The target was the HPr-related phosphotransferase system protein from Lentisphaera, or possibly one domain of it.

Target sequence: MNRQIKVTVSNEYGLHARPAAMIVRALGDFESEVLLKTDSEEANCRNILDLMSLAAACGQELDIHANGPDSEDAINKLKDLFESKFGE

Starting nanobody (VHH), numbered sequentially: EVQLVESGGGLVQTGGSLRLSCTASGSLSSFKVMGWYRQVPGTQYELVAGITSSGRTDYEDSVKGRFTISRDNAKNTLYLQMNSLKPEDTGMYYCAGIERGYPDLSWGQGTQVTVSS

Modelled complex:
Amino acid sequence: MNRQIKVTVSNEYGLHARPAAMIVRALGDFESEVLLKTDSEEANCRNILDLMSLAAACGQELDIHANGPDSEDAINKLKDLFESKFGE
Amino acid sequence: EVQLVESGGGLVQTGGSLRLSCTASGSLSSFKVMGWYRQVPGTQYELVAGITSSGRTDYEDSVKGRFTISRDNAKNTLYLQMNSLKPEDTGMYYCAGIERGYPDLSWGQGTQVTVSS
Repeated sequence: MNRQIKVTVSNEYGLHARPAAMIVRALGDFESEVLLKTDSEEANCRNILDLMSLAAACGQELDIHANGPDSEDAINKLKDLFESKFGE
Repeated sequence: EVQLVESGGGLVQTGGSLRLSCTASGSLSSFKVMGWYRQVPGTQYELVAGITSSGRTDYEDSVKGRFTISRDNAKNTLYLQMNSLKPEDTGMYYCAGIERGYPDLSWGQGTQVTVSS
């Protein structure tokens, strides 16, 4: 089913290649389609290059959209990553 | 759908250099982001370097300072300059990108890079 939440990038260097890789790995356990969105762009969370293209900086707010049978669990996993600052 | 073709791989000694090229059948400007992935046999694909349409670059930590991604829109070509090569850089290198309006990653066929000790 569809789920949507807001998150804030709080790690110092923003959504660079390492956090993007962590997001992709985290979704390996889930079937849902997951997008990150800004006001003007969206990125497929299963694609590191797409996530990098957002150029999201520390302090920036993003929307997570998940659609699928495990969308709630997938969103909660990503929320945890953002809240833990991707361990940075 | 734009096709991507890599070239420039080969055998090189440790400490050597190679420049990989990736030509597109359409315009590079149609890609919102492009990059280079590599795969060592038996492992997962690893993003080596990426470049956005605005020219912002990012690199995997182990290649930072040694590899440079660039593009030449006039030649419709993406490059990866690889300096100070190490045996652990050995792998199949793929040009990849995401076109605006196409959600899936486009991949080339790959070019082999082998670094001998």

All structures and changes in binding described here were computed, not measured.

The first mutant, V to F at position 33, M to N at position 34 and I to E at position 98, was predicted to bind more weakly than the starting design. In CDR1, V33 had rested against target L49 and S53, and M34 had grazed L49; in CDR3, I98 had packed against target L49 and D50. The mutant could not be placed reliably. Crowding by F33 or repulsion between E98 and target D50 was plausible, but neither was tested alone.

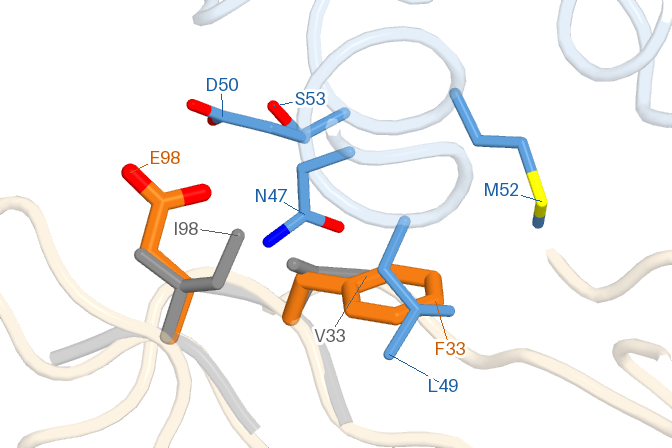
Binder I to E at position 98 and V to F at position 33, laid onto the earlier pose near target L49, D50 and S53, with old side chains gray, new ones orange and target residues blue. These views use one predicted model apiece and draw its polar contacts as dashes; the description keeps to bonds found in a majority of the models.

Introduced into the incumbent, still the starting design, P to S at position 103 did not alter predicted binding. The CDR3 proline had made no lasting contact, and the serine only brushed target N47 and D50. Binder K32 gained packing against target S53, without evident benefit.

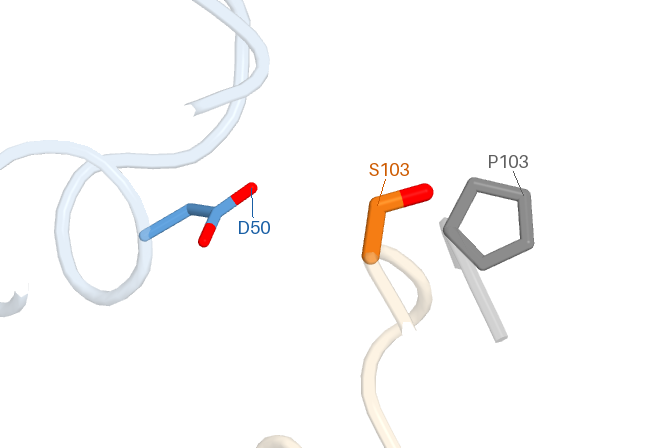
Binder P to S at position 103, with target D50.

With R to N at position 100, the binder was expected to grip the target more loosely than the incumbent did. R100, in CDR3, had no persistent target contact, yet the mutant yielded no dependable pose. The contacts did not explain the loss.

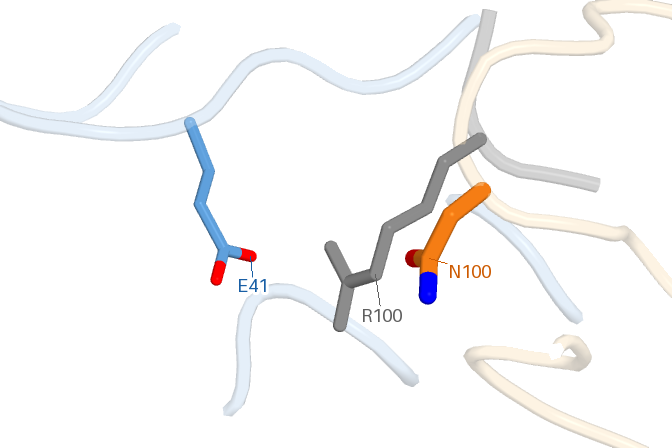
Binder R to N at position 100, with target E41.

Applied together, K to N at position 32 and I to K at position 98 were predicted to be detrimental to binding. Binder K32 had formed a salt bridge with target D50, which asparagine could not reproduce, and lysine put a charge where I98 had lain against target L49 and D50. Either could have mattered, as the mutant's placement was uncertain.

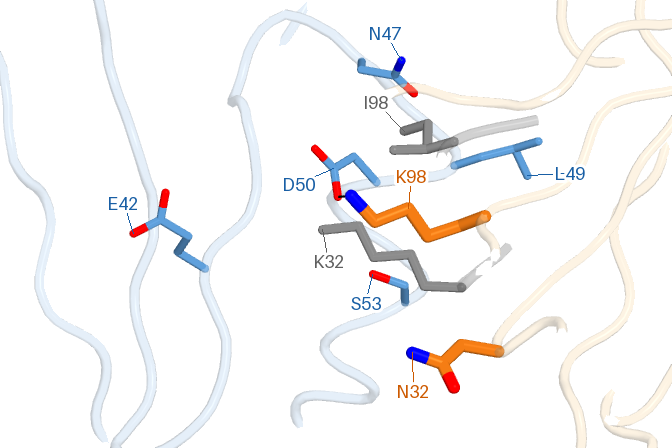
Binder I to K at position 98 and K to N at position 32, with target L49, D50 and S53.

The combination of V to A at position 33, R to S at position 56 and L to P at position 105 was expected to leave the complex about as stable. A33 kept target L49 but lost S53. In CDR2, S56 gave up the arginine's hydrogen bond to the target M52 backbone and its packing on A55. P105 skimmed target N47, whereas the leucine had skimmed L49 too. Binder L47 lost its packing on target I48, while binder D58 gained a hydrogen bond to target H16, so gains and losses may have cancelled.

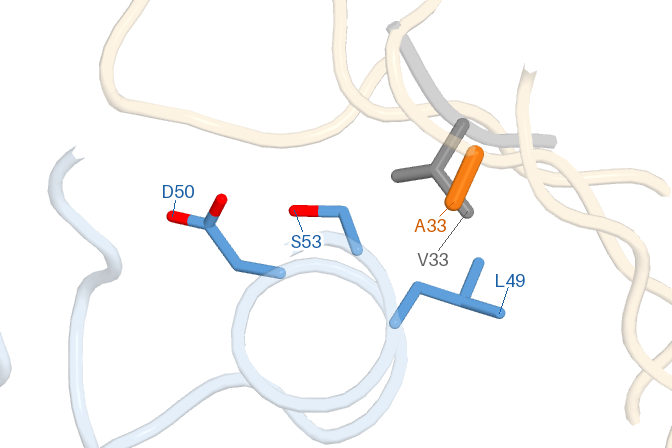
Binder V to A at position 33, with target L49, D50 and S53.

Pairing V to A at position 33 with T to I at position 52 made predicted binding far stronger, and this mutant became the incumbent. A33 again packed on target L49, and binder D58 again bonded to target H16. In CDR2, T52 had hardly reached target M52 and S53, whereas I52 packed against M52, a nonpolar partner suited to isoleucine. That contact was a likely contributor, although neither mutation was tested alone.

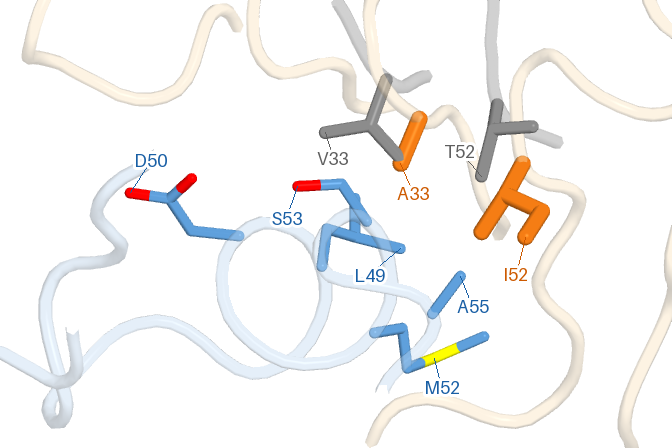
Binder V to A at position 33 and T to I at position 52, with target L49, M52 and S53.

Swapped into the incumbent, G to R at position 35, G to K at position 50 and R to T at position 56 severely impaired predicted binding. Both glycines had lain at the edge of contact with target L49, G50 also with M52, and R56 had by now only grazed target H16. No reliable pose emerged. Long, charged side chains probably fitted poorly beside this hydrophobic patch, though the mutations were not separated.

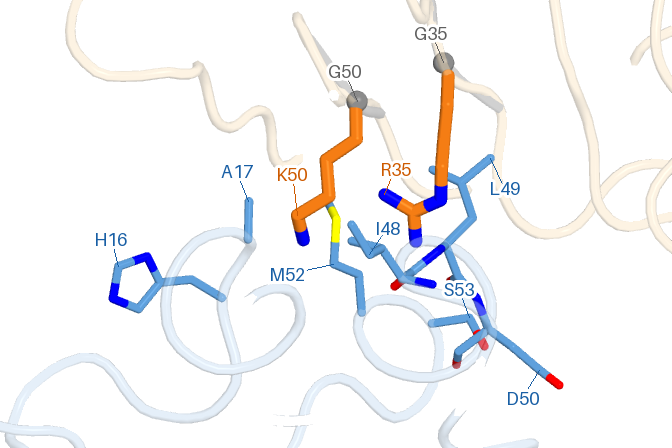
Binder G to K at position 50 and G to R at position 35, laid onto the earlier pose near target I48, L49 and M52.

Once P to S at position 103 was made in this newer background, the binder was expected to hold the target about as tightly as the incumbent did. Where proline had lacked stable contacts, serine lightly touched target N44 and N47. Binder L105 gained packing on target N47 and L49, apparently to little effect.

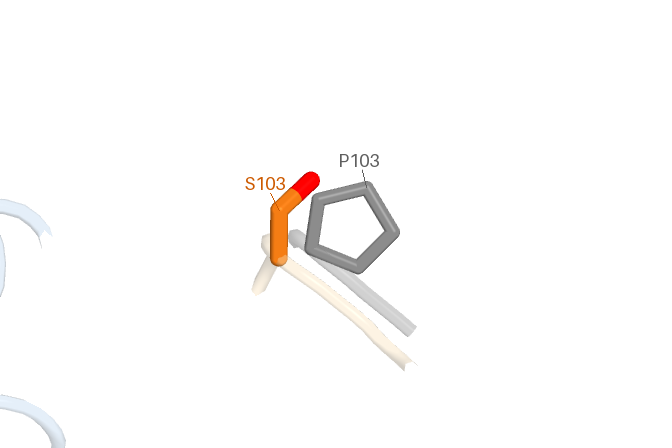
Binder P to S at position 103, with no target residue close enough to be drawn.

In CDR3, D to E at position 104 was predicted to be neutral for binding. Neither acidic side chain engaged the target consistently, so the extra length presumably had nothing to act on.

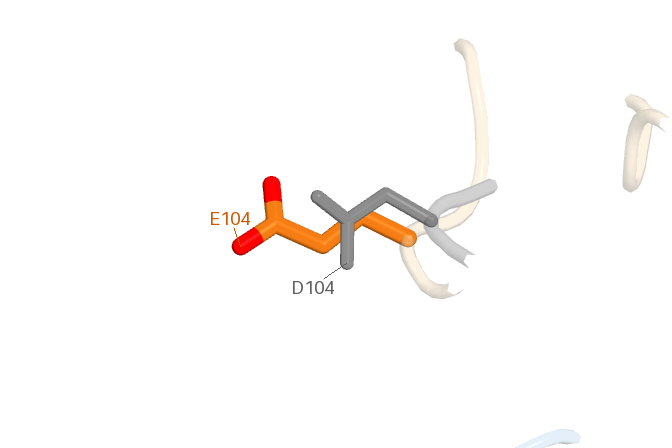
Binder D to E at position 104, with no target residue close enough to be drawn.

The mutation S to A at position 53 was expected to leave the complex essentially unchanged. This CDR2 residue made no sustained contact in either form, suggesting that its hydroxyl was dispensable.

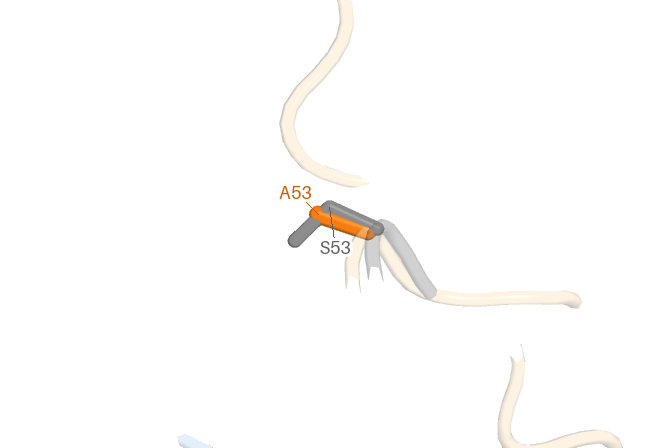
Binder S to A at position 53, with no target residue close enough to be drawn.

Changing D to I at position 58 made predicted binding far weaker. The CDR2 aspartate had packed on target A17 and hydrogen-bonded to H16 and the A17 backbone. Isoleucine lost those bonds but packed on target A17, I48 and M52, while binder K32 gained a salt bridge to target E41 and packing on S53. The added contacts evidently could not replace a well-placed hydrogen-bond acceptor.

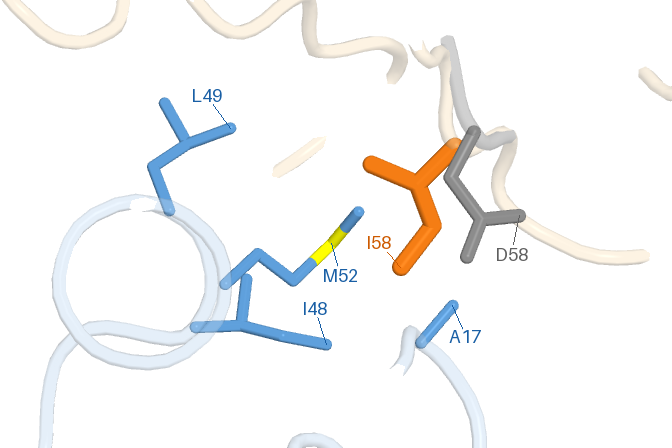
Binder D to I at position 58, with the old binder laid onto the new pose near target A17, I48 and M52.

Placed in the incumbent, K to R at position 32 impaired predicted binding. Arginine preserved the salt bridge to target D50 and added a hydrogen bond and packing with target S53. The contacts did not account for this decline.

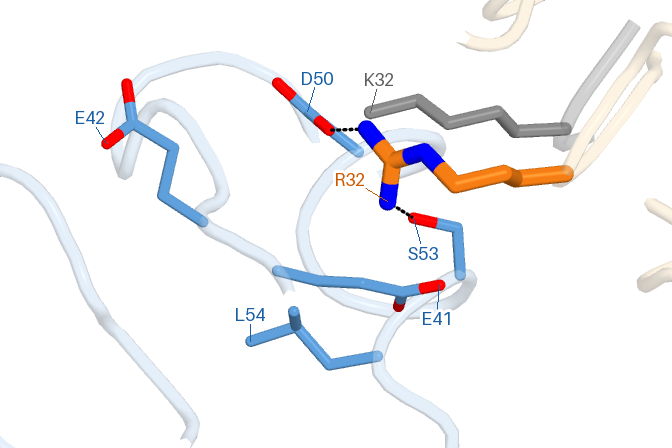
Binder K to R at position 32, with target D50 and S53.

With I to V at position 98, E to L at position 99 and P to S at position 103, the binder was expected to grip more tightly, and this mutant replaced the incumbent. V98 retained the packing on target L49 and D50, and neither residue at position 99 made steady contact. Unlike the unengaged proline, S103 formed a backbone hydrogen bond to target N47 and a hydrogen bond to D50. Binder K32 also gained packing on target S53, and binder L105 on target N47. Because the serine alone had been neutral, the gain probably involved the neighboring mutations, perhaps through a resettled CDR3.

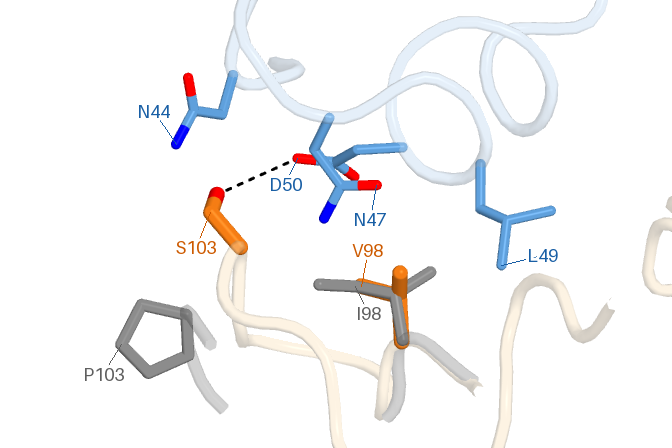
Binder I to V at position 98 and P to S at position 103, with target N47, L49 and D50.

Applied to this binder, L to N at position 105 was predicted to be highly beneficial, and it was carried forward. Leucine had packed on target N47 and L49, whereas asparagine hydrogen-bonded to N47. Binder S103 lost its bond to target D50 but gained a backbone hydrogen bond to target N44. An amide, able to donate and accept hydrogen bonds, appeared to suit this polar edge better than leucine.

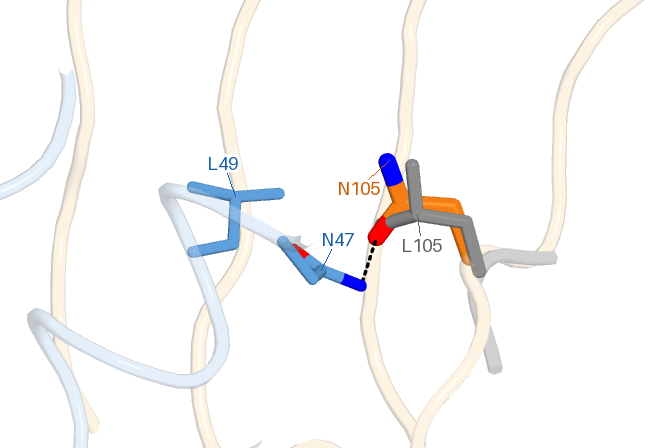
Binder L to N at position 105, with target N47 and L49.

Together, G to I at position 35 and D to N at position 104 were expected to weaken the complex greatly. G35 had just reached target L49, and D104 had brushed target N44 and N47. The mutant had no trustworthy pose. As with the earlier arginine, position 35 may have lacked room for a large side chain, though it was never mutated alone.

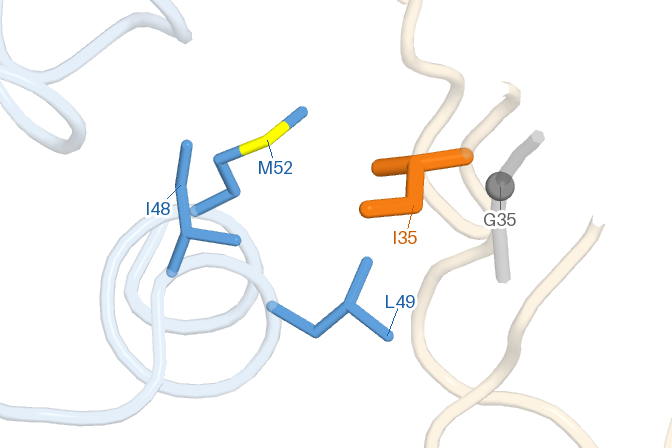
Binder G to I at position 35, with target I48, L49 and M52.

Combining G to T at position 97 with N to A at position 105 made predicted binding much weaker. T97 lost the glycine's marginal contact with target L49, and A105 merely grazed target N47 instead of bonding to it. Binder S103 exchanged its backbone bond to target N44 for a bond to D50, V98 lost its packing on target D50, and I52 gained packing on target S53. Losing the asparagine's polar network was a likely cause, but T97 could also have contributed.

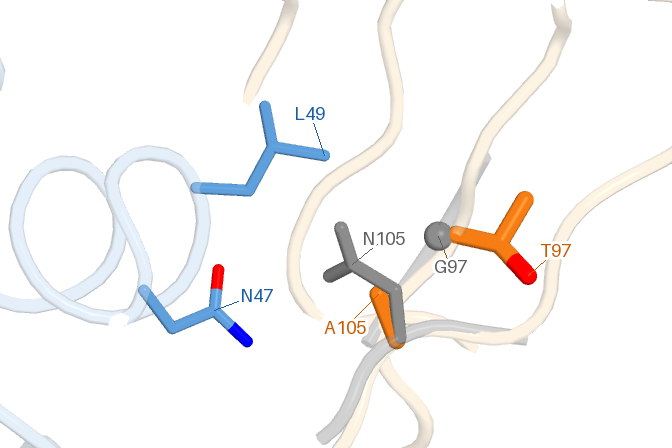
Binder N to A at position 105 and G to T at position 97, with target N47 and L49.

The best design overall carried A33, I52, V98, L99, S103 and N105. It was predicted to bind far more strongly than the starting design, with a confidently modelled interface.

Final sequence: EVQLVESGGGLVQTGGSLRLSCTASGSLSSFKAMGWYRQVPGTQYELVAGIISSGRTDYEDSVKGRFTISRDNAKNTLYLQMNSLKPEDTGMYYCAGVLRGYSDNSWGQGTQVTVSS

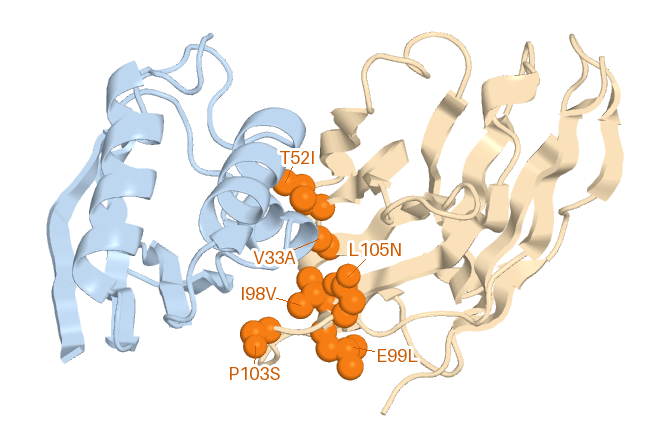
The final complex, with the target pale blue, the binder pale orange and side chains differing from the start as orange spheres.

The predictions favored a close nonpolar fit around the target's helical I48, L49 and M52. Binder A33, V98 and framework Y37 and L47 enclosed target L49, with L47 also meeting I48, and binder I52 covered target M52. Around this core they favored specific polar partners: lysine at binder position 32 for target D50, aspartate at 58 for target H16 and the A17 backbone, and asparagine at 105 for target N47. Serine at 103, helpful only in combination if at all, formed backbone bonds with target N44 and N47. Binder R56 bonded to the target Y13 backbone, but its partners varied between designs.

The predictions disfavored isoleucine at binder position 58, arginine at 32 and asparagine at 100. On the less direct evidence of combined mutations, they also argued against bulk at 33, 35 and 50, and against charge at 98.